The target was the protease inhibitor Inh from Hyphomicrobiales.

Target sequence: MRTARLPSDRSPCRFLMPLIVLAVFAGAPARAEEPLSSVIADGKPWEMIVVKRKASNILVFRPDGGGTISDSLVSINPTWRAAPGGICIRPRPEEAEKCLQLTRTKAGIEASQNGKTVWVLKR

Starting nanobody, numbered sequentially: QVQLVETGGGLVQAGGSLRLSCAASGSVFILYEMGWFRQAPGKEREFVATIRWTGSKTYYADSVKGRFTISRDNGKNMVYLQMHSLKPEDTAIYYCAAEGRFRFNGSDDFEYWGQGTQVTVSS

Predicted starting complex, target first:
Amino acid sequence: MRTARLPSDRSPCRFLMPLIVLAVFAGAPARAEEPLSSVIADGKPWEMIVVKRKASNILVFRPDGGGTISDSLVSINPTWRAAPGGICIRPRPEEAEKCLQLTRTKAGIEASQNGKTVWVLKR
Amino acid sequence: QVQLVETGGGLVQAGGSLRLSCAASGSVFILYEMGWFRQAPGKEREFVATIRWTGSKTYYADSVKGRFTISRDNGKNMVYLQMHSLKPEDTAIYYCAAEGRFRFNGSDDFEYWGQGTQVTVSS
């Protein structure tokens, strides 16, 4: 015998607001809380700590997909793009793109590959 | 991307000396930490020495400390391994390797490798 309806989708009291549109608040932003690549790429400097050497560098990524990574001696101009759960970075035009997963932690934003943290961004 | 070519390997008697050279091309040399690694038949590849971008910081495996000297000439894009007091256990294929100062991957290995040069120390 078929069930006439599923009760899980019909809880009217869970529909707290008739203004469903505004319960989500300003558009798709409830789940569009910024991907971490967009948080990083705000045009402002981050301290970039390369974990293997505990070396401190300066990272600036911009919304247009450009940026700089530098230390006291040299600077490069990488490009970047968002990726699912992460960021892909081309360090220089002739180099292959490298993709990292991003995780926010108490230490800052960690970039990792295959479960190994490569660098940490701090502000 | 970086291309690395080793030269200077050969046969030498125990107690002798040998100088290995590594020519680097295809990228901006000061962006890279350079290193020497070696692999004896039937053994895992092992670390020998590394040298940072300007040459002021060097690191050595305990087994070669005091006998081997790593150096670099940034004007010629060259890395050297001067080996003294060679022992039969120094017999191996020696590899030049490079790793970018702004790291972008999670591998424990260096990013770029030469083809290797054979060093054989006879007793």

All structures and effects on binding were computed rather than measured.

## Mutant 1: Tyr32 to Pro, Arg103 to Lys

The binder's Tyr32, in CDR1, grazed target Glu95. Its Arg103, in CDR3, packed against target Val118 and the like-charged Lys52, and made a backbone hydrogen bond to Trp119. Together, the edits reduced predicted binding. No reliable pose emerged, and neither edit could be blamed individually.

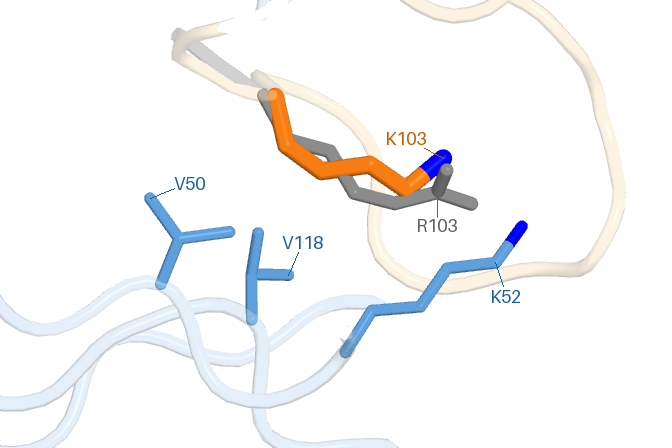
Arg103 to Lys beside target Val50, Lys52 and Val118, with the old side chain gray, the new one orange and target residues blue. Only one of the repeated predictions is pictured each time, with dashes for its possible hydrogen bonds; the text goes by what most predictions agree on, which may be fewer bonds.

## Mutant 2: Phe102 to Ile

Phe102, in CDR3, rested against target Asn57, Ile69, Ser70, Asp71, Val74 and Ile76. After the edit, the binder was predicted to bind far more loosely. It could not be placed with confidence, suggesting that a smaller, branched side chain could not replace the flat ring.

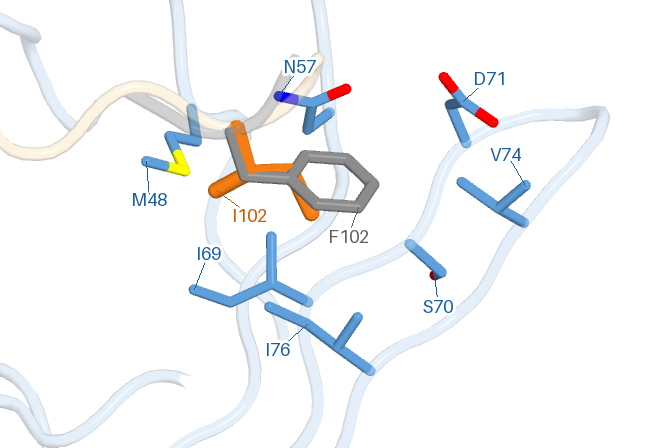
Phe102 to Ile among target Asn57, Ile69, Val74 and Ile76.

## Mutant 3: Glu99 to Lys, Gly106 to Tyr

In CDR3, Glu99 formed salt bridges with target Lys52 and Arg53, while Gly106 made a backbone hydrogen bond to Gln113. The modelled interaction improved, and this mutant became the running best. Lys99 only brushed target Arg53, whereas Tyr106 kept the backbone bond and packed against Lys52, Lys116 and Val118. The added packing may have outweighed the lost salt bridges, although the edits were not tested separately.

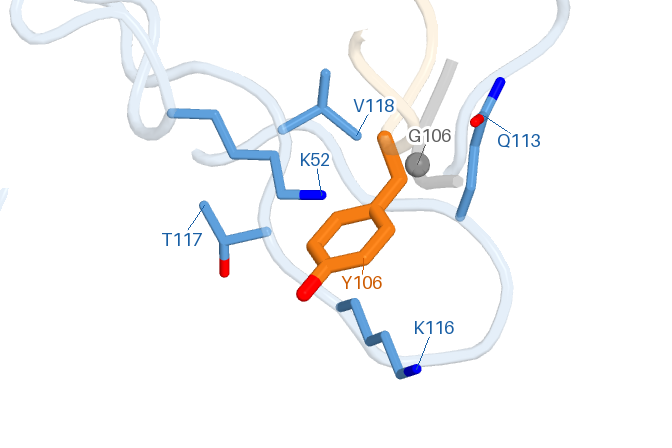
Gly106 to Tyr near target Lys52, Gln113, Lys116 and Val118.

## Mutant 4: Tyr32 to Phe

Tyr32 now hydrogen-bonded to target Arg92 and Glu95, also packing against the latter. With this edit, predicted binding was greatly diminished, and no dependable pose was found. Phenylalanine lacks only the hydroxyl, so that group probably helped hold CDR1 against this charged loop.

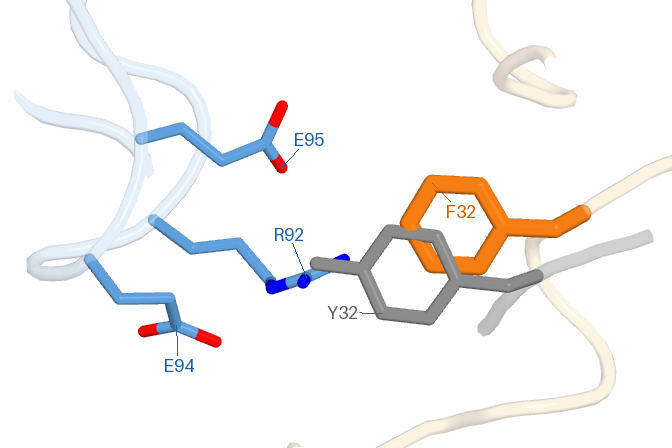
Tyr32 to Phe beside target Arg92, Glu94 and Glu95.

## Mutant 5: Arg103 to Val

Arg103 by now lay against target Arg53, bringing two positive charges together. The binder bearing this edit was expected to hold the target better than the running best, and replaced it. Val103 packed against target Val50 and Arg53 and made a backbone hydrogen bond to Trp119. A compact hydrocarbon side chain probably relieved the repulsion while preserving packing.

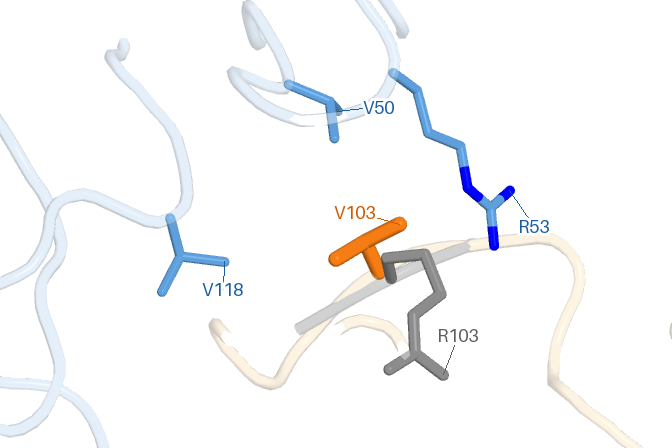
Arg103 to Val near target Val50, Arg53 and Val118.

## Mutant 6: Lys99 to Tyr

Lys99 also sat near the like-charged target Arg53. Introducing tyrosine gave much looser predicted binding, with no trustworthy pose. The contacts did not explain this, although a rigid ring may have fitted poorly where flexible glutamate and lysine had been accommodated.

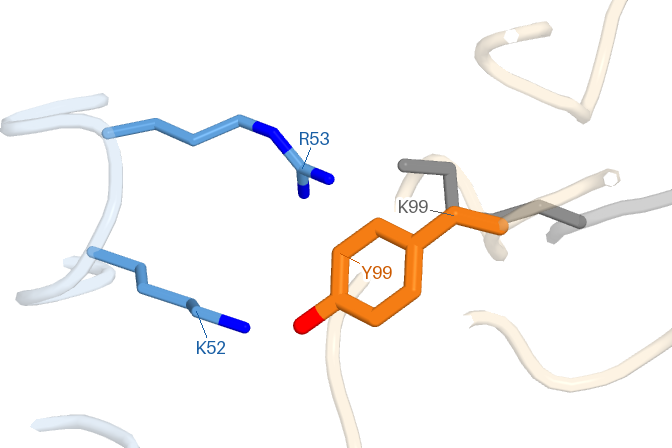
Lys99 to Tyr near target Lys52 and Arg53.

## Mutant 7: Gly100 to Phe

Gly100, in CDR3, offered only a backbone hydrogen bond to target Arg53. The edit strengthened predicted binding and was carried forward. Phe100 retained that bond and packed against target Ile76, Pro91, Arg92 and Glu95. The ring apparently filled unused space, compensating for the loss of Tyr32's bond to target Arg92 and Phe104's contact with target Ile76.

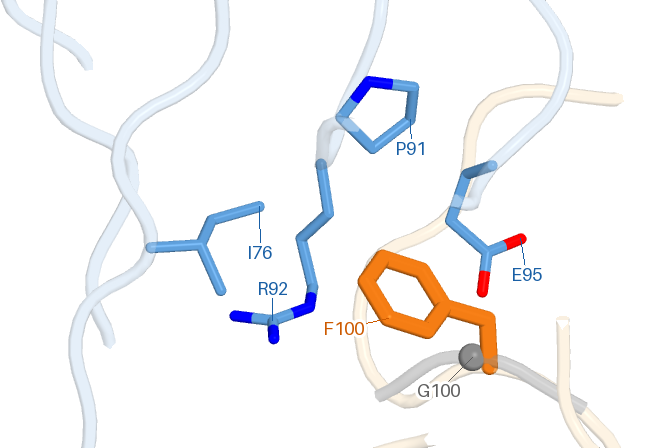
Gly100 to Phe among target Ile76, Pro91, Arg92 and Glu95.

## Mutant 8: Arg101 to Trp

Arg101, in CDR3, formed a salt bridge with target Asp71, packed against Val74 and bonded through its backbone to Arg53. After the edit, the binder was predicted to bind much less tightly. Trp101 made no lasting contact, and neighbouring Phe100 and Phe102 lost some of theirs. The arginine's charge and reach had probably helped seat the loop.

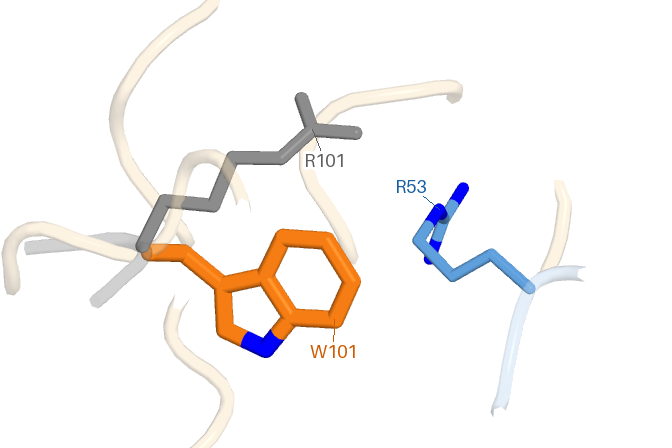
Arg101 to Trp near target Arg53, with the old binder laid onto the new pose.

## Mutant 9: Arg101 to Pro, Glu111 to Ile

Arg101 paired with target Asp71, and Glu111, also in CDR3, paired with target Lys98 while lying near the like-charged Glu95. The computed interaction was far poorer than that of the running best, and the pose was uncertain. Losing both salt-bridging side chains, or constraining the backbone with proline, could have been responsible.

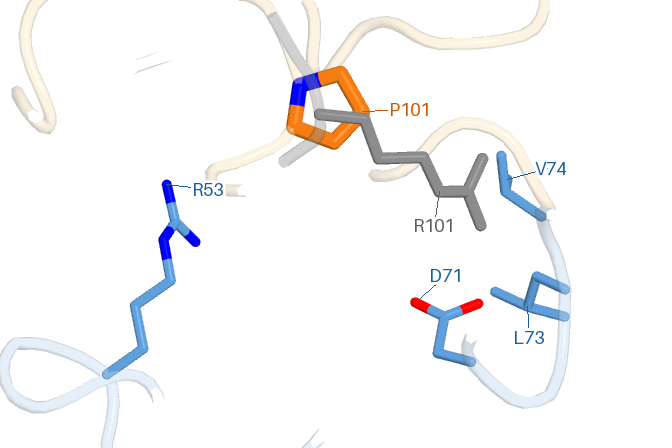
Arg101 to Pro near target Arg53, Asp71, Leu73 and Val74.

## Mutant 10: Phe102 to Tyr, Asp108 to Pro

Phe102 still occupied the patch around target Ile69, Val74 and Ile76, while Asp108, in CDR3, formed a salt bridge with target Arg53. With these edits, predicted binding fell sharply, leaving no credible pose. The hydroxyl may have suited the patch poorly, but proline also removed a charge and restricted the loop, so the cause remained unresolved.

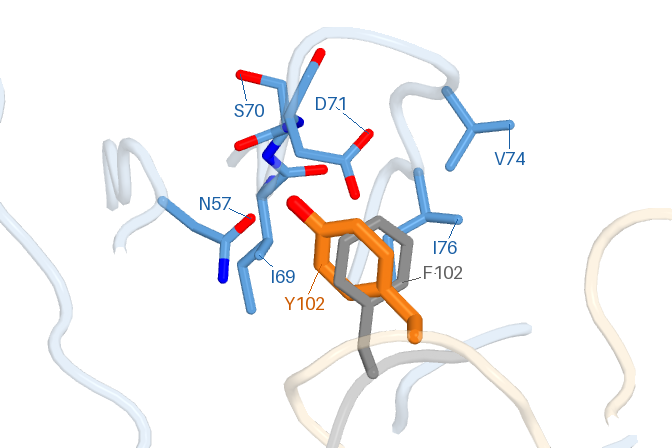
Phe102 to Tyr among target Ile69, Ser70, Val74 and Ile76.

## Mutant 11: Phe104 to Asn

Phe104, in CDR3, packed against target Ile69, Ile89, Pro91 and Lys98, with a backbone hydrogen bond to Gln113. The mutant was expected to hold the target far less well than the running best. Asn104 merely skimmed target Lys98 and Gln113, and the binder's Val103 left target Val50 and Arg53. A small polar amide presumably could not fill this largely hydrophobic site.

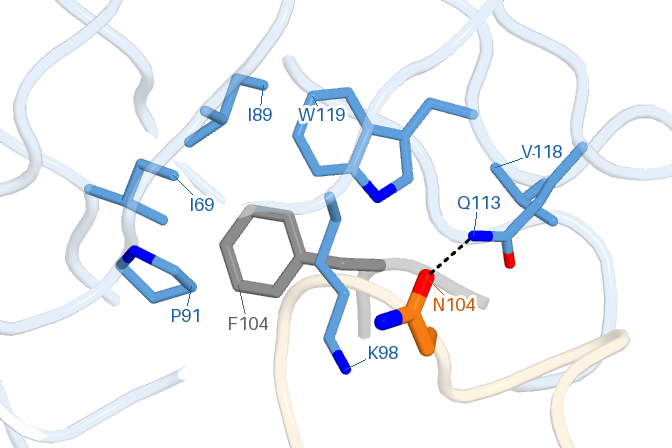
Phe104 to Asn near target Ile69, Ile89, Pro91, Lys98 and Gln113.

## Mutant 12: Thr54 to Trp

Thr54, in CDR2, made only glancing contact with target Leu73. Introducing tryptophan loosened predicted binding. Despite its bulk, Trp54 only grazed target Leu73 and Val74, and these contacts gave no clear reason for the decline.

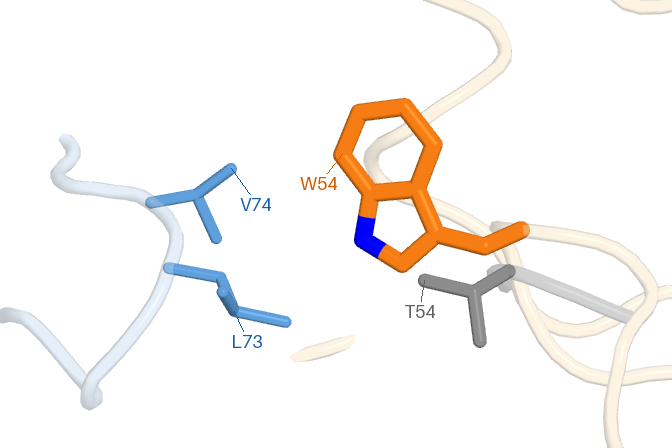
Thr54 to Trp near target Leu73 and Val74.

## Mutant 13: Leu31 to Glu, Thr54 to Ala

Leu31, in CDR1, packed against target Val74, Ile76 and Arg92, while Thr54 brushed Leu73. The pair of edits weakened predicted binding. Glu31 kept target Val74 and gained a salt bridge with Arg92 but lost Ile76, and Ala54 made no stable contact. The charge pair may not have repaid the lost hydrophobic packing, though either edit could have contributed.

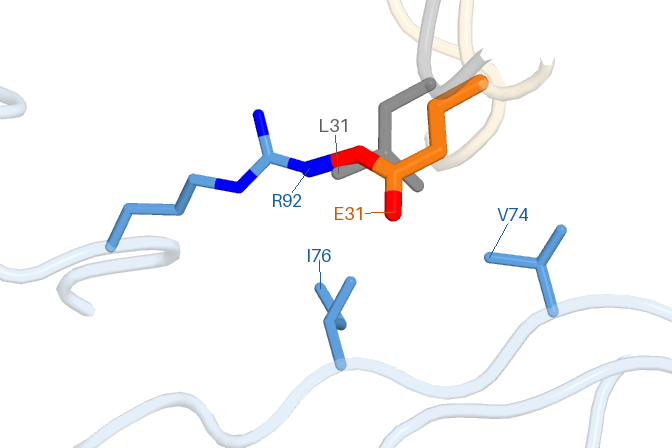
Leu31 to Glu beside target Val74, Ile76 and Arg92.

## Mutant 14: Val103 to Gly, Asp108 to Gly

Val103 packed against target Val50 and Arg53, and Asp108 paired with that same arginine. After these edits, the binder was predicted to bind far more weakly. Gly103 retained only the backbone bond to target Trp119, and Gly108 had no persistent contact. Lost packing, a lost salt bridge and greater loop flexibility were all plausible causes.

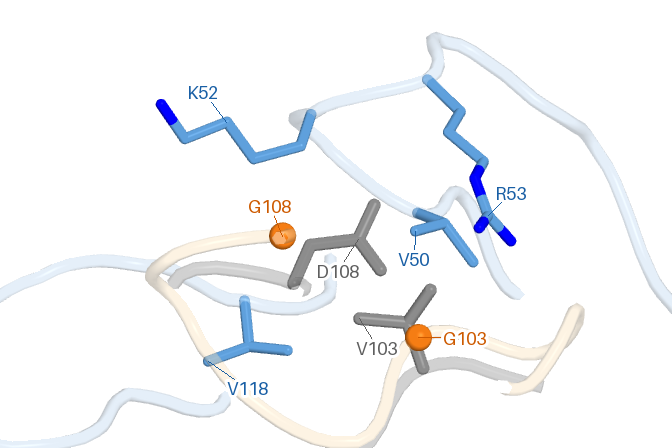
Val103 to Gly and Asp108 to Gly near target Val50, Lys52, Arg53 and Val118.

## Mutant 15: Leu31 to Tyr

Leu31 lay against target Val74, Ile76 and Arg92. The modelled interaction was about equal to that of the running best, which was retained. Tyr31 kept target Val74 and Ile76 but lost Arg92, which instead bonded to the binder's Ser27 and Tyr32. Covering the two hydrophobic residues seemed to matter more than the side chain's exact shape.

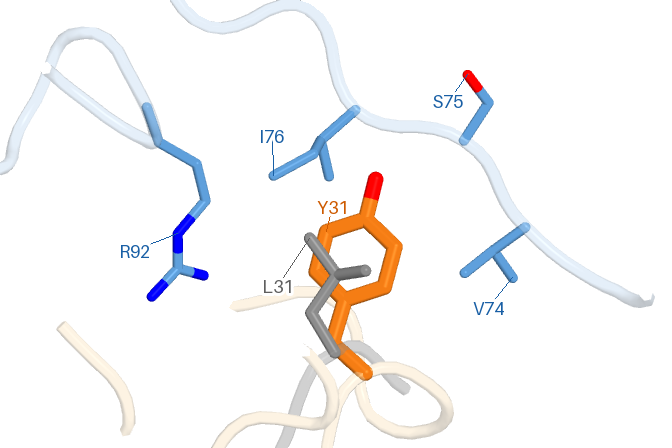
Leu31 to Tyr beside target Val74, Ile76 and Arg92.

## Mutant 16: Tyr32 to Lys

Tyr32 hydrogen-bonded to target Glu95. With lysine in its place, predicted binding was diminished. Rather than pairing with that glutamate, Lys32 lay against the positive target Arg53, while the binder's Leu31 lost target Ile76 and Arg92. Repulsion and the missing tyrosine hydroxyl probably unsettled CDR1.

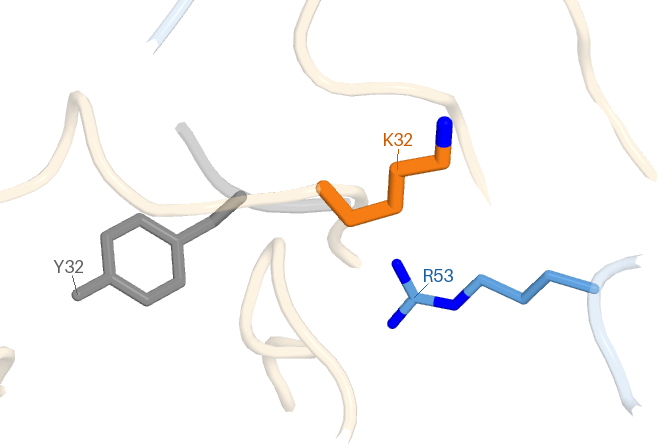
Tyr32 to Lys near target Arg53, with the old binder laid onto the new pose.

## The final design and the target's preferences

Mutant 7 was the best overall, combining Glu99 to Lys, Gly100 to Phe, Arg103 to Val and Gly106 to Tyr. Its interface was modelled with confidence, and its predicted binding was far better than that of the starting design.

Final sequence: QVQLVETGGGLVQAGGSLRLSCAASGSVFILYEMGWFRQAPGKEREFVATIRWTGSKTYYADSVKGRFTISRDNGKNMVYLQMHSLKPEDTAIYYCAAKFRFVFNYSDDFEYWGQGTQVTVSS

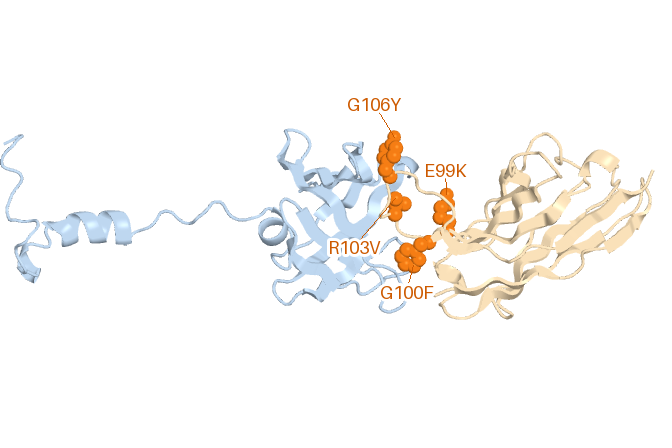
The whole final complex, with the target pale blue, the binder pale orange and side chains that differ from the start as orange spheres.

The predictions favored an interface carried by CDR3, with phenylalanines at binder positions 100, 102 and 104 covering the target surface around Ile69, Val74, Ile76, Ile89 and Pro91. They also favored a compact hydrophobic residue at 103, against target Val50, and arginine at 101, facing target Asp71. Tyr106 and Lys99 were supported only as a pair, and the salt bridges from Asp108 and Glu111 were removed only alongside other edits. In CDR1, position 31 accepted leucine or tyrosine, while position 32 preferred tyrosine with its hydroxyl.

The predictions argued against shrinking the rings at 102 and 104, adding aromatic bulk at 54, 99 or 101, and placing a positive charge at 32 or 103, near target Arg53. Charge pairing alone was an unreliable guide, since Lys99 remained near that arginine in the best design. The clearest predicted gains came with added hydrophobic packing that preserved the backbone hydrogen bonds of CDR3.